Mutating a minibinder against a polyketide cyclase

A tryptophan in a loop, just ahead of a valine-rich helix, marked this site on a polyketide cyclase from an unclassified Pseudonocardia. The binder was a 67-residue minibinder with three helices. All structures and binding changes here were computed, not measured.

Target: MPRSRTISDEIHVEASPEALWRLVADPARYPEWSPENTGATLPAGSTPAVGDAFVGSNRRGPLQWTTRCVVTEVEPGRRFGFSARDWGLRSPSLRIRNAAWRYQLEPDGTATRVRLTWTDERPWPDVVAAVVDRIVTGGHTFAEFQRDNIGRSLAGLRRVAERTG

Starting binder: SPLRQPSAEELEEALRALREYRPEMPERVFRALHRGLKDTARAVREHGAGSPEAREAHAAVRNLFFN

The two are predicted to dock like this:
Amino acid sequence: MPRSRTISDEIHVEASPEALWRLVADPARYPEWSPENTGATLPAGSTPAVGDAFVGSNRRGPLQWTTRCVVTEVEPGRRFGFSARDWGLRSPSLRIRNAAWRYQLEPDGTATRVRLTWTDERPWPDVVAAVVDRIVTGGHTFAEFQRDNIGRSLAGLRRVAERTG
Amino acid sequence: SPLRQPSAEELEEALRALREYRPEMPERVFRALHRGLKDTARAVREHGAGSPEAREAHAAVRNLFFN
Repeated sequence: MPRSRTISDEIHVEASPEALWRLVADPARYPEWSPENTGATLPAGSTPAVGDAFVGSNRRGPLQWTTRCVVTEVEPGRRFGFSARDWGLRSPSLRIRNAAWRYQLEPDGTATRVRLTWTDERPWPDVVAAVVDRIVTGGHTFAEFQRDNIGRSLAGLRRVAERTG
Repeated sequence: SPLRQPSAEELEEALRALREYRPEMPERVFRALHRGLKDTARAVREHGAGSPEAREAHAAVRNLFFN
């Protein structure tokens, strides 16, 4: 059975693309609205560039992990993306290519359509990913975790963006 | 709440998949995962799913990826 390699969702947000870009392109702010991110090592308010690296800290219930991420896309007001290249517990010590994340912002009058996409980049056969996922997550897949995360992340982003303006 | 523990069948399926498909990962990680799955399967067969031995072995596999 093929795994779901790409999960994406889209919402309408009553905020400008520029206002939203300042949130999504600043990983240090992700804890303000992301349900799973608990921190990032990139200084808040910095202007990201392709190739910049940061360590994201994450939690889902009893599960905690870190990833080393590399910024892969920066188009101000339009796109911000990064790739998780290493994985681990307190530090991302396992060199496992993991996933990519991408925010896309499309103007919609005075509002914005925001799309968030997760892509499974593990170079593993689908059957291996399926069985390993089930064992390490206790009966789920990483795609299932990320589908939930995306929906809640977009809802949180909208709440923050519309509150400020 | 503790994560759901795998059955012996799920562990053997994972071991077969690792052997047959040989996923790309660092050798140290592959060996640790393979050994961890084997130890968990043994603990489940010898002591039962849900036993302290099986829970401990499963946690070691999980901790390669999560805390």

The binder's first helix lay along the target's V128, V131 and I135, the following loop met the tryptophan, W124, and the binder's tail reached the target's L63, W65 and W87. Each mutant was built on the best design so far, called the template.

If E24L/H58W was made, the binder was predicted to bind far worse. Its E24 had touched the target's P123 and made a backbone hydrogen bond to W124, while its H58 bonded to the backbone of target I135. The mutant could not be placed reliably, and neither mutation could be singled out.

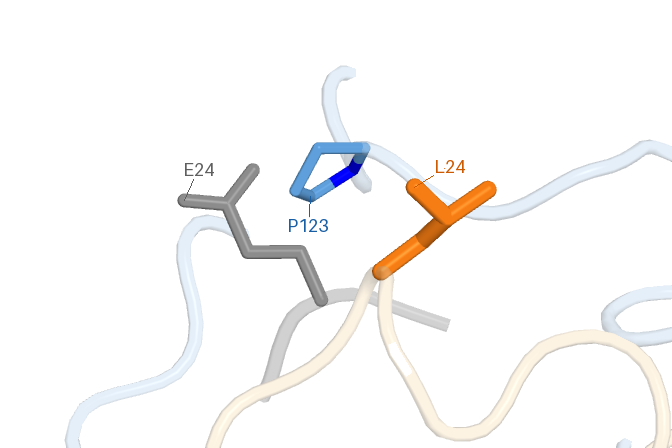
E24L overlaid on the template's pose, with the old side chain gray, the new one orange and target P123 blue. The close-ups each come from a single predicted structure, whose polar contacts are dashed; a bond that most other predictions lack is treated as absent in the text.

With F65Q, the binder was expected to bind less avidly. Glutamine kept the backbone hydrogen bond to target W87 and added a bond to R60, but lost V132 as the pose shifted. A polar contact was apparently a poor trade for a ring among hydrophobic neighbors.

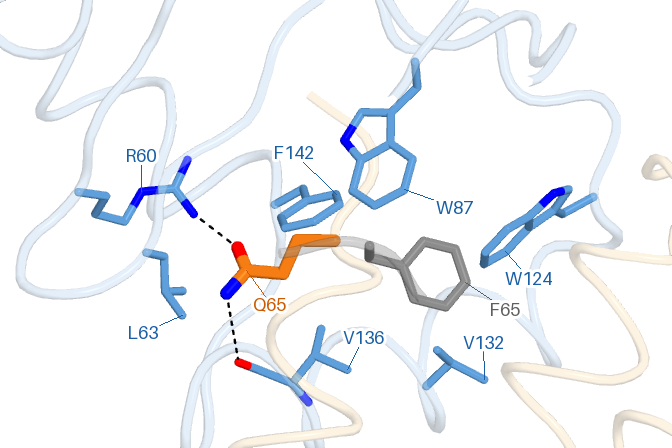
F65Q among target R60, W87, V132 and V136.

Introducing S1A/Q5L raised predicted binding, and this mutant became the template. The new leucine rested against target G138, where glutamine had found no lasting partner, while the alanine stayed free. The pose shifted, giving binder R4 a backbone hydrogen bond to target R134 and bringing binder P6 against V131 and R134. The two mutations' shares were not separated.

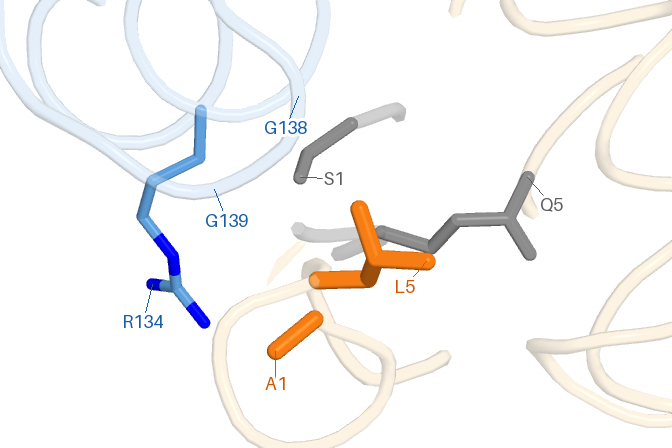
S1A/Q5L near target R134, G138 and G139, with the old binder overlaid on the new pose.

A17W greatly weakened modelled binding. Alanine in the first helix had sat against target P125, but tryptophan found no stable contact, and binder A14 lost target V127. There was probably too little room for the large ring.

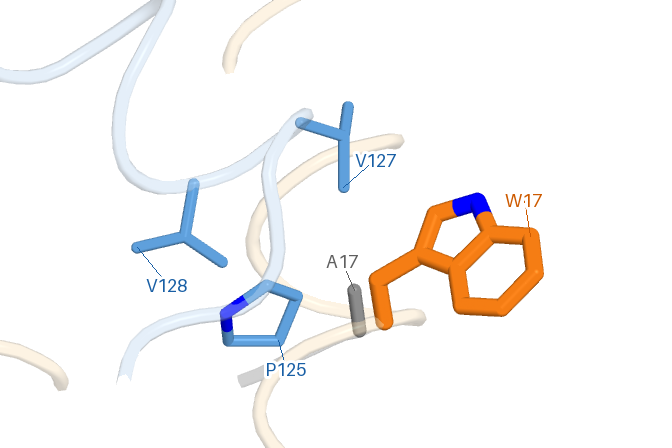
A17W beside target P125, V127 and V128.

If A17F/R62H was made, much poorer binding was expected, and no dependable pose emerged. A ring again replaced the alanine facing target P125, and histidine replaced an arginine that had bonded to the backbone of target I135. Crowding would fit the A17W result, though either mutation could have contributed.

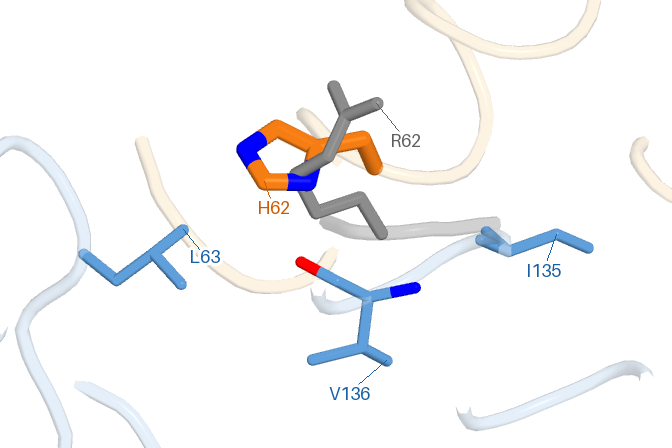
R62H near target L63, I135 and V136.

With L18I/L33I, the binder was predicted to bind far less avidly. The leucines had met the target's V128 and V132, respectively, and the mutant had no trustworthy pose. Isoleucine is just as greasy but branches closer to the backbone, so shape may have mattered at one or both positions.

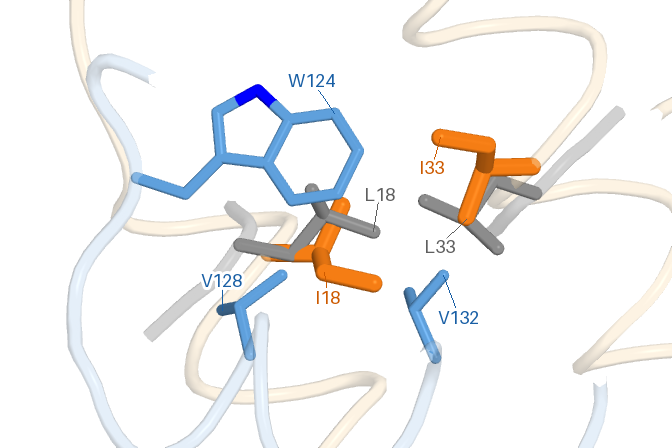
L18I/L33I with target W124, V128 and V132.

Introducing A1S/L5E sharply lowered computed binding. Binder position 1 stayed unengaged, but glutamate gave up leucine's contact with target G138, and binder R4 lost its backbone bond to target R134. A charged side chain plausibly preferred water to this stretch of backbone.

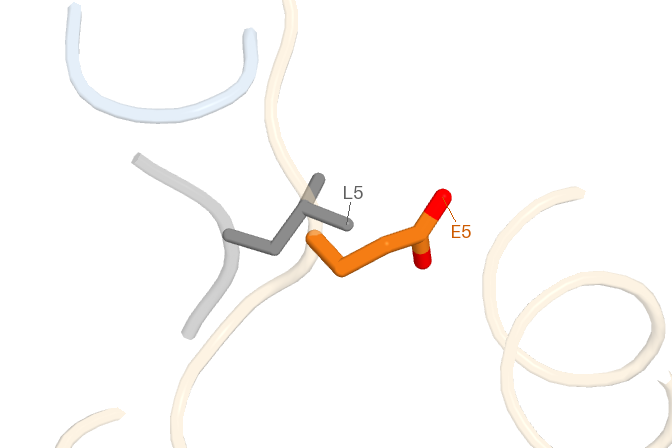
L5E, with the old binder overlaid on the new pose.

L33A weakened predicted binding. Leucine had reached from the second helix to target V132, whereas alanine only grazed W124. The shorter side chain probably left a hydrophobic gap.

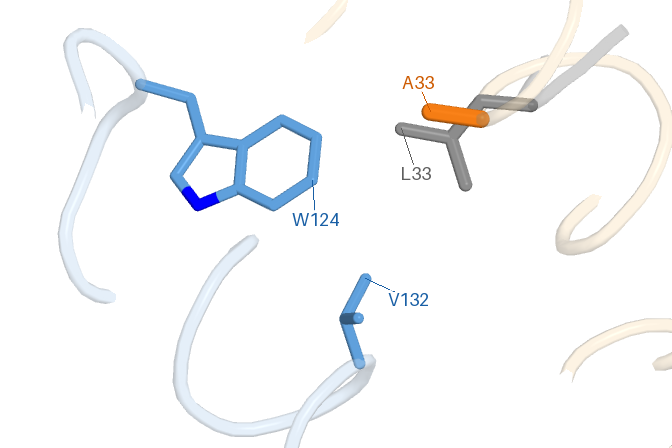
L33A near target W124 and V132.

If A14L/P23A was made, the binder was expected to bind far worse, and its placement became uncertain. Its A14 had nestled among target V127, V128 and V131, and its P23 against W124 and P125. Leucine may have overfilled the first spot, or losing proline may have loosened the loop.

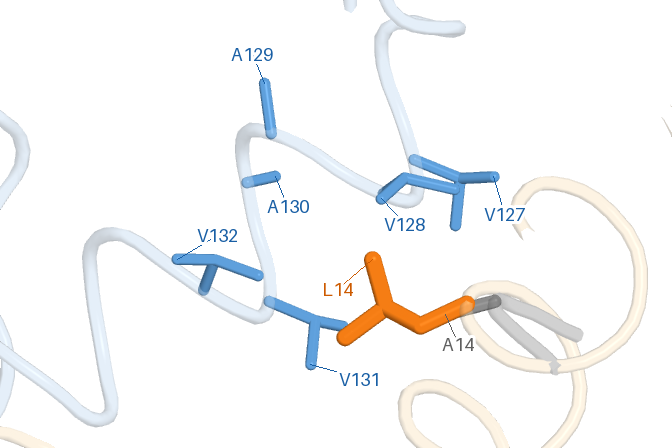
A14L overlaid on the template's pose, near target V127, V128 and V131.

With R62W/N67L, modelled binding was much less avid, with no convincing pose. The arginine had bonded to the backbone of target I135, and the terminal asparagine had brushed the region around target Q64. Both replacements of binder R62 fared badly, but neither was tested alone.

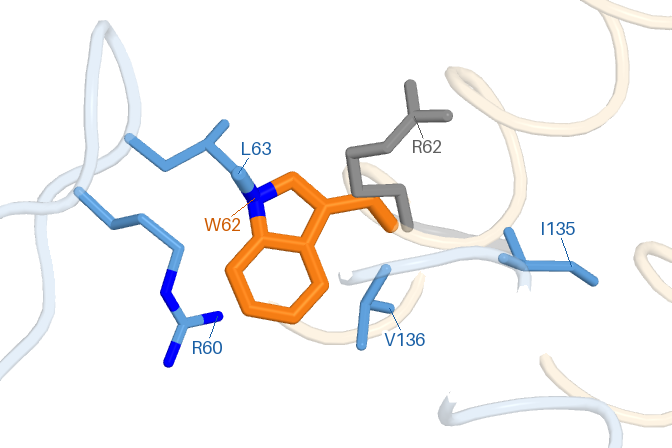
R62W among target R60, L63, I135 and V136.

Introducing L5M/L11F lowered predicted binding steeply. Methionine only skimmed target R134, where leucine had rested on G138. Phenylalanine kept target V131 and added I135, but binder P6 lost I135 and binder F66 lost target W65. The larger ring may have gained its contact at other residues' expense.

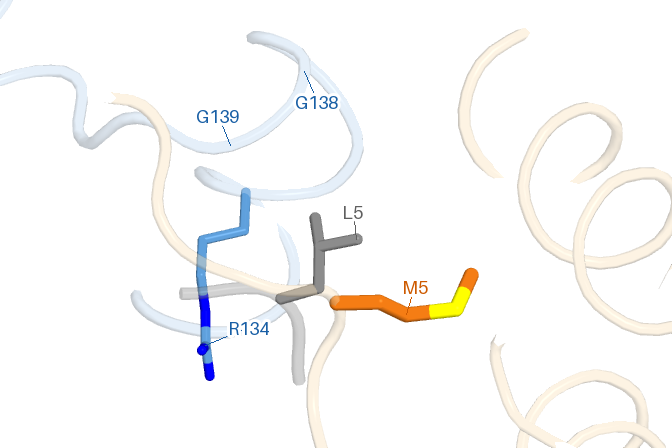
L5M near target R134, G138 and G139.

L3P strengthened computed binding and joined the template. Leucine had been left without a steady partner, whereas proline lay against target G139 and H140. Binder R4 gained a backbone-to-backbone hydrogen bond with G139. Proline's rigidity probably helped align the two loops, outweighing R4's approach to the like-charged target R134 and the loss of binder E10's salt bridge to it.

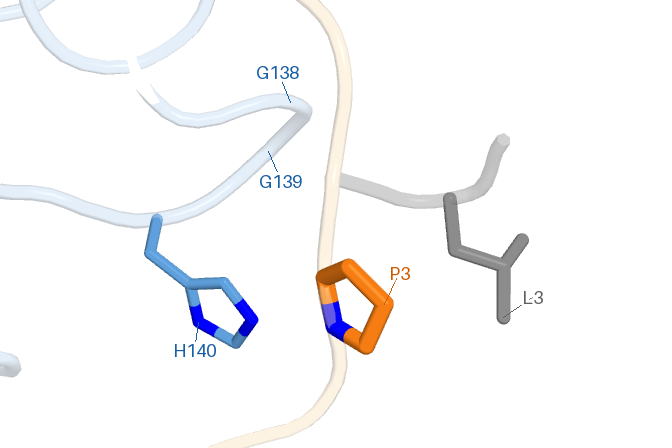
L3P beside target G138, G139 and H140, with the old binder overlaid on the new pose.

If Y21D was made, far worse binding was predicted. Tyrosine had leaned on target P125, and with aspartate no reliable pose remained. Aromatic rings pair well with proline, and a short, charged side chain presumably could not supply that surface.

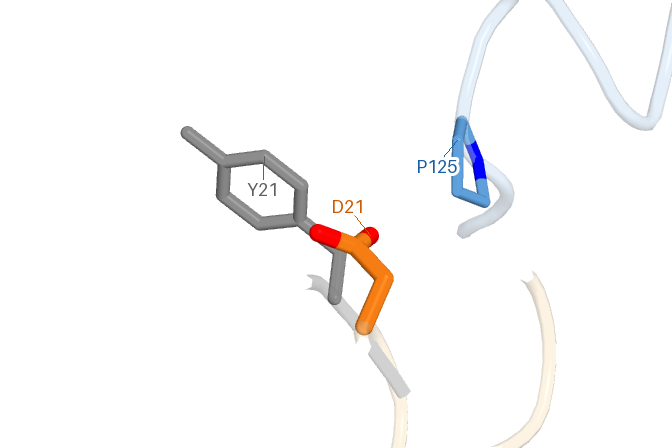
Y21D beside target P125.

With P2Q, the binder was expected to bind much as before, so the template stayed. Proline had only brushed target G139 and H140, and glutamine held no contact, suggesting there was little to lose here.

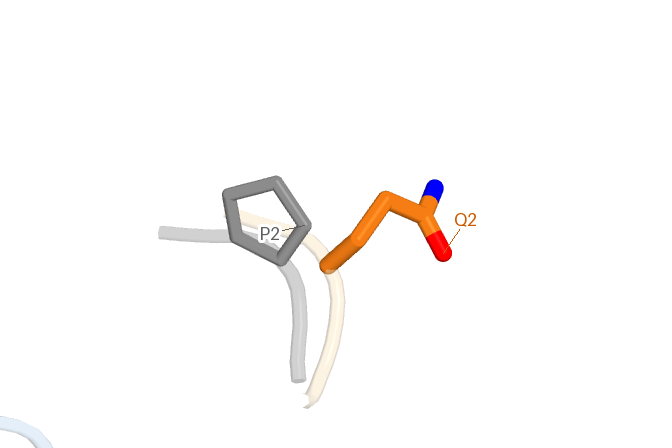
P2Q on the binder.

Introducing P6E/E10D left predicted binding roughly intact, and the pair was not kept. Glutamate gave up proline's packing against target V131, R134 and I135, while aspartate still touched target M1. Gains elsewhere, including a backbone bond between binder N67 and target Q64, may have compensated.

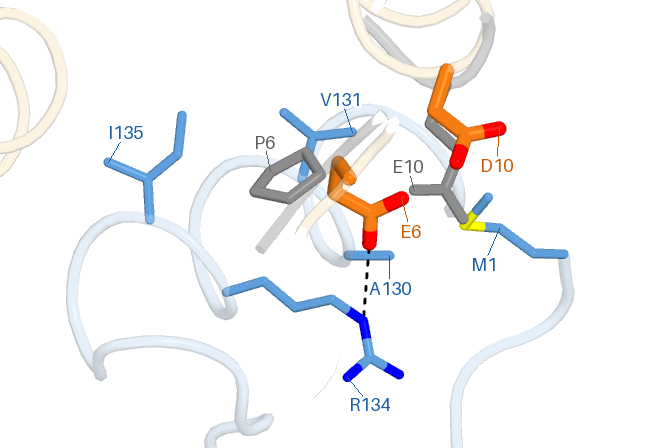
P6E/E10D with target M1, V131, R134 and I135.

A1K left modelled binding about unchanged and was not carried forward. Lysine, like alanine, made only glancing contact with target H140 and E144. It formed no salt bridge with that glutamate, perhaps because the chain end was mobile.

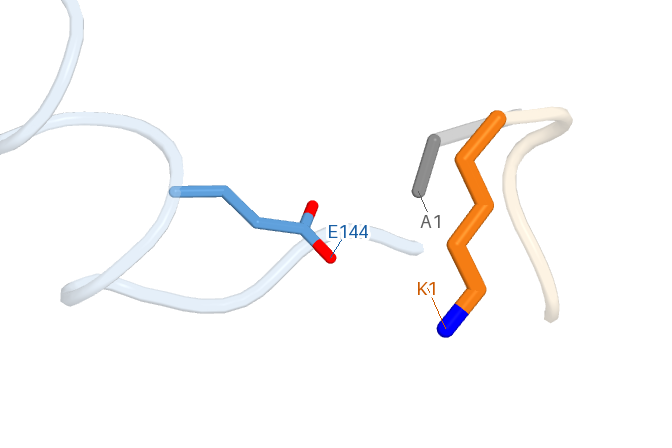
A1K near target E144.

If P23K was made, the binder was predicted to bind worse. Proline had rested against target W124, while lysine found no lasting partner, and binder R4 lost its backbone bond with target G139. The compact proline ring seemed the better match for tryptophan's flat face.

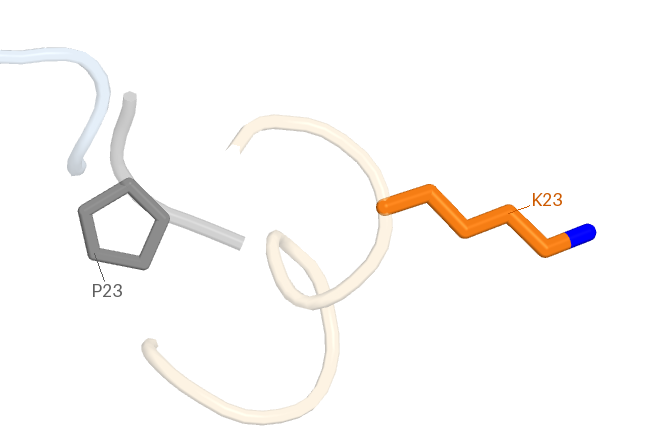
P23K, with the old binder overlaid on the new pose.

With N63R, the binder was expected to bind more avidly, and the mutation was kept. Asparagine had made no stable contact, and arginine merely grazed target L89, too little to explain the gain. The effect may have been indirect, since binder P26 gained target L94 and I96, and binder N67 formed a backbone bond with target Q64.

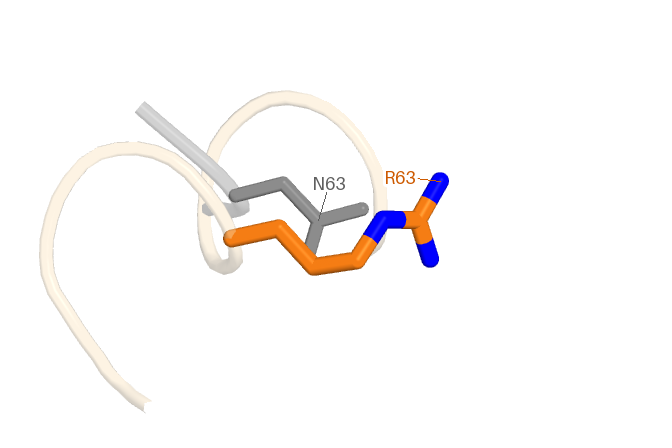
N63R on the binder.

That last mutant was the best overall. It carried S1A/L3P/Q5L/N63R, had a confidently modelled interface, and was predicted to bind far better than the starting design.

Final binder: APPRLPSAEELEEALRALREYRPEMPERVFRALHRGLKDTARAVREHGAGSPEAREAHAAVRRLFFN

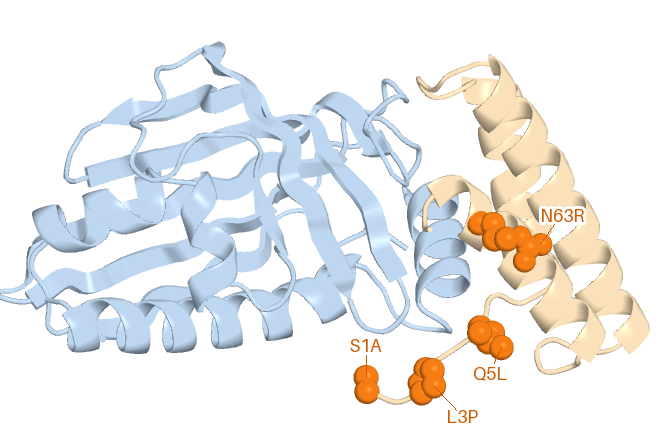
The final complex, with the target pale blue, the binder pale orange and the mutated side chains as orange spheres.

The predictions favored a closely fitted hydrophobic face. Single mutations supported a small alanine at binder position 17 and an aromatic ring at 21, both against target P125, along with proline at 23 against target W124, leucine at 33 against target V132, and phenylalanine at 65 beside target W87. Paired mutations suggested, less firmly, keeping the binder's A14 and L18 against the target's valines, and its R62 for hydrogen bonds to the backbone of target I135 and V136.

At the edges, the predictions favored proline at binder position 3 and probably leucine at 5, along the target loop from G138 to H140, plus arginine at binder position 63. The binder's first two positions tolerated change. The changes to avoid were bulk where alanine fitted snugly, shortening the leucine that reached the target helix, and polar or charged replacements for the rings at binder positions 21, 23 and 65.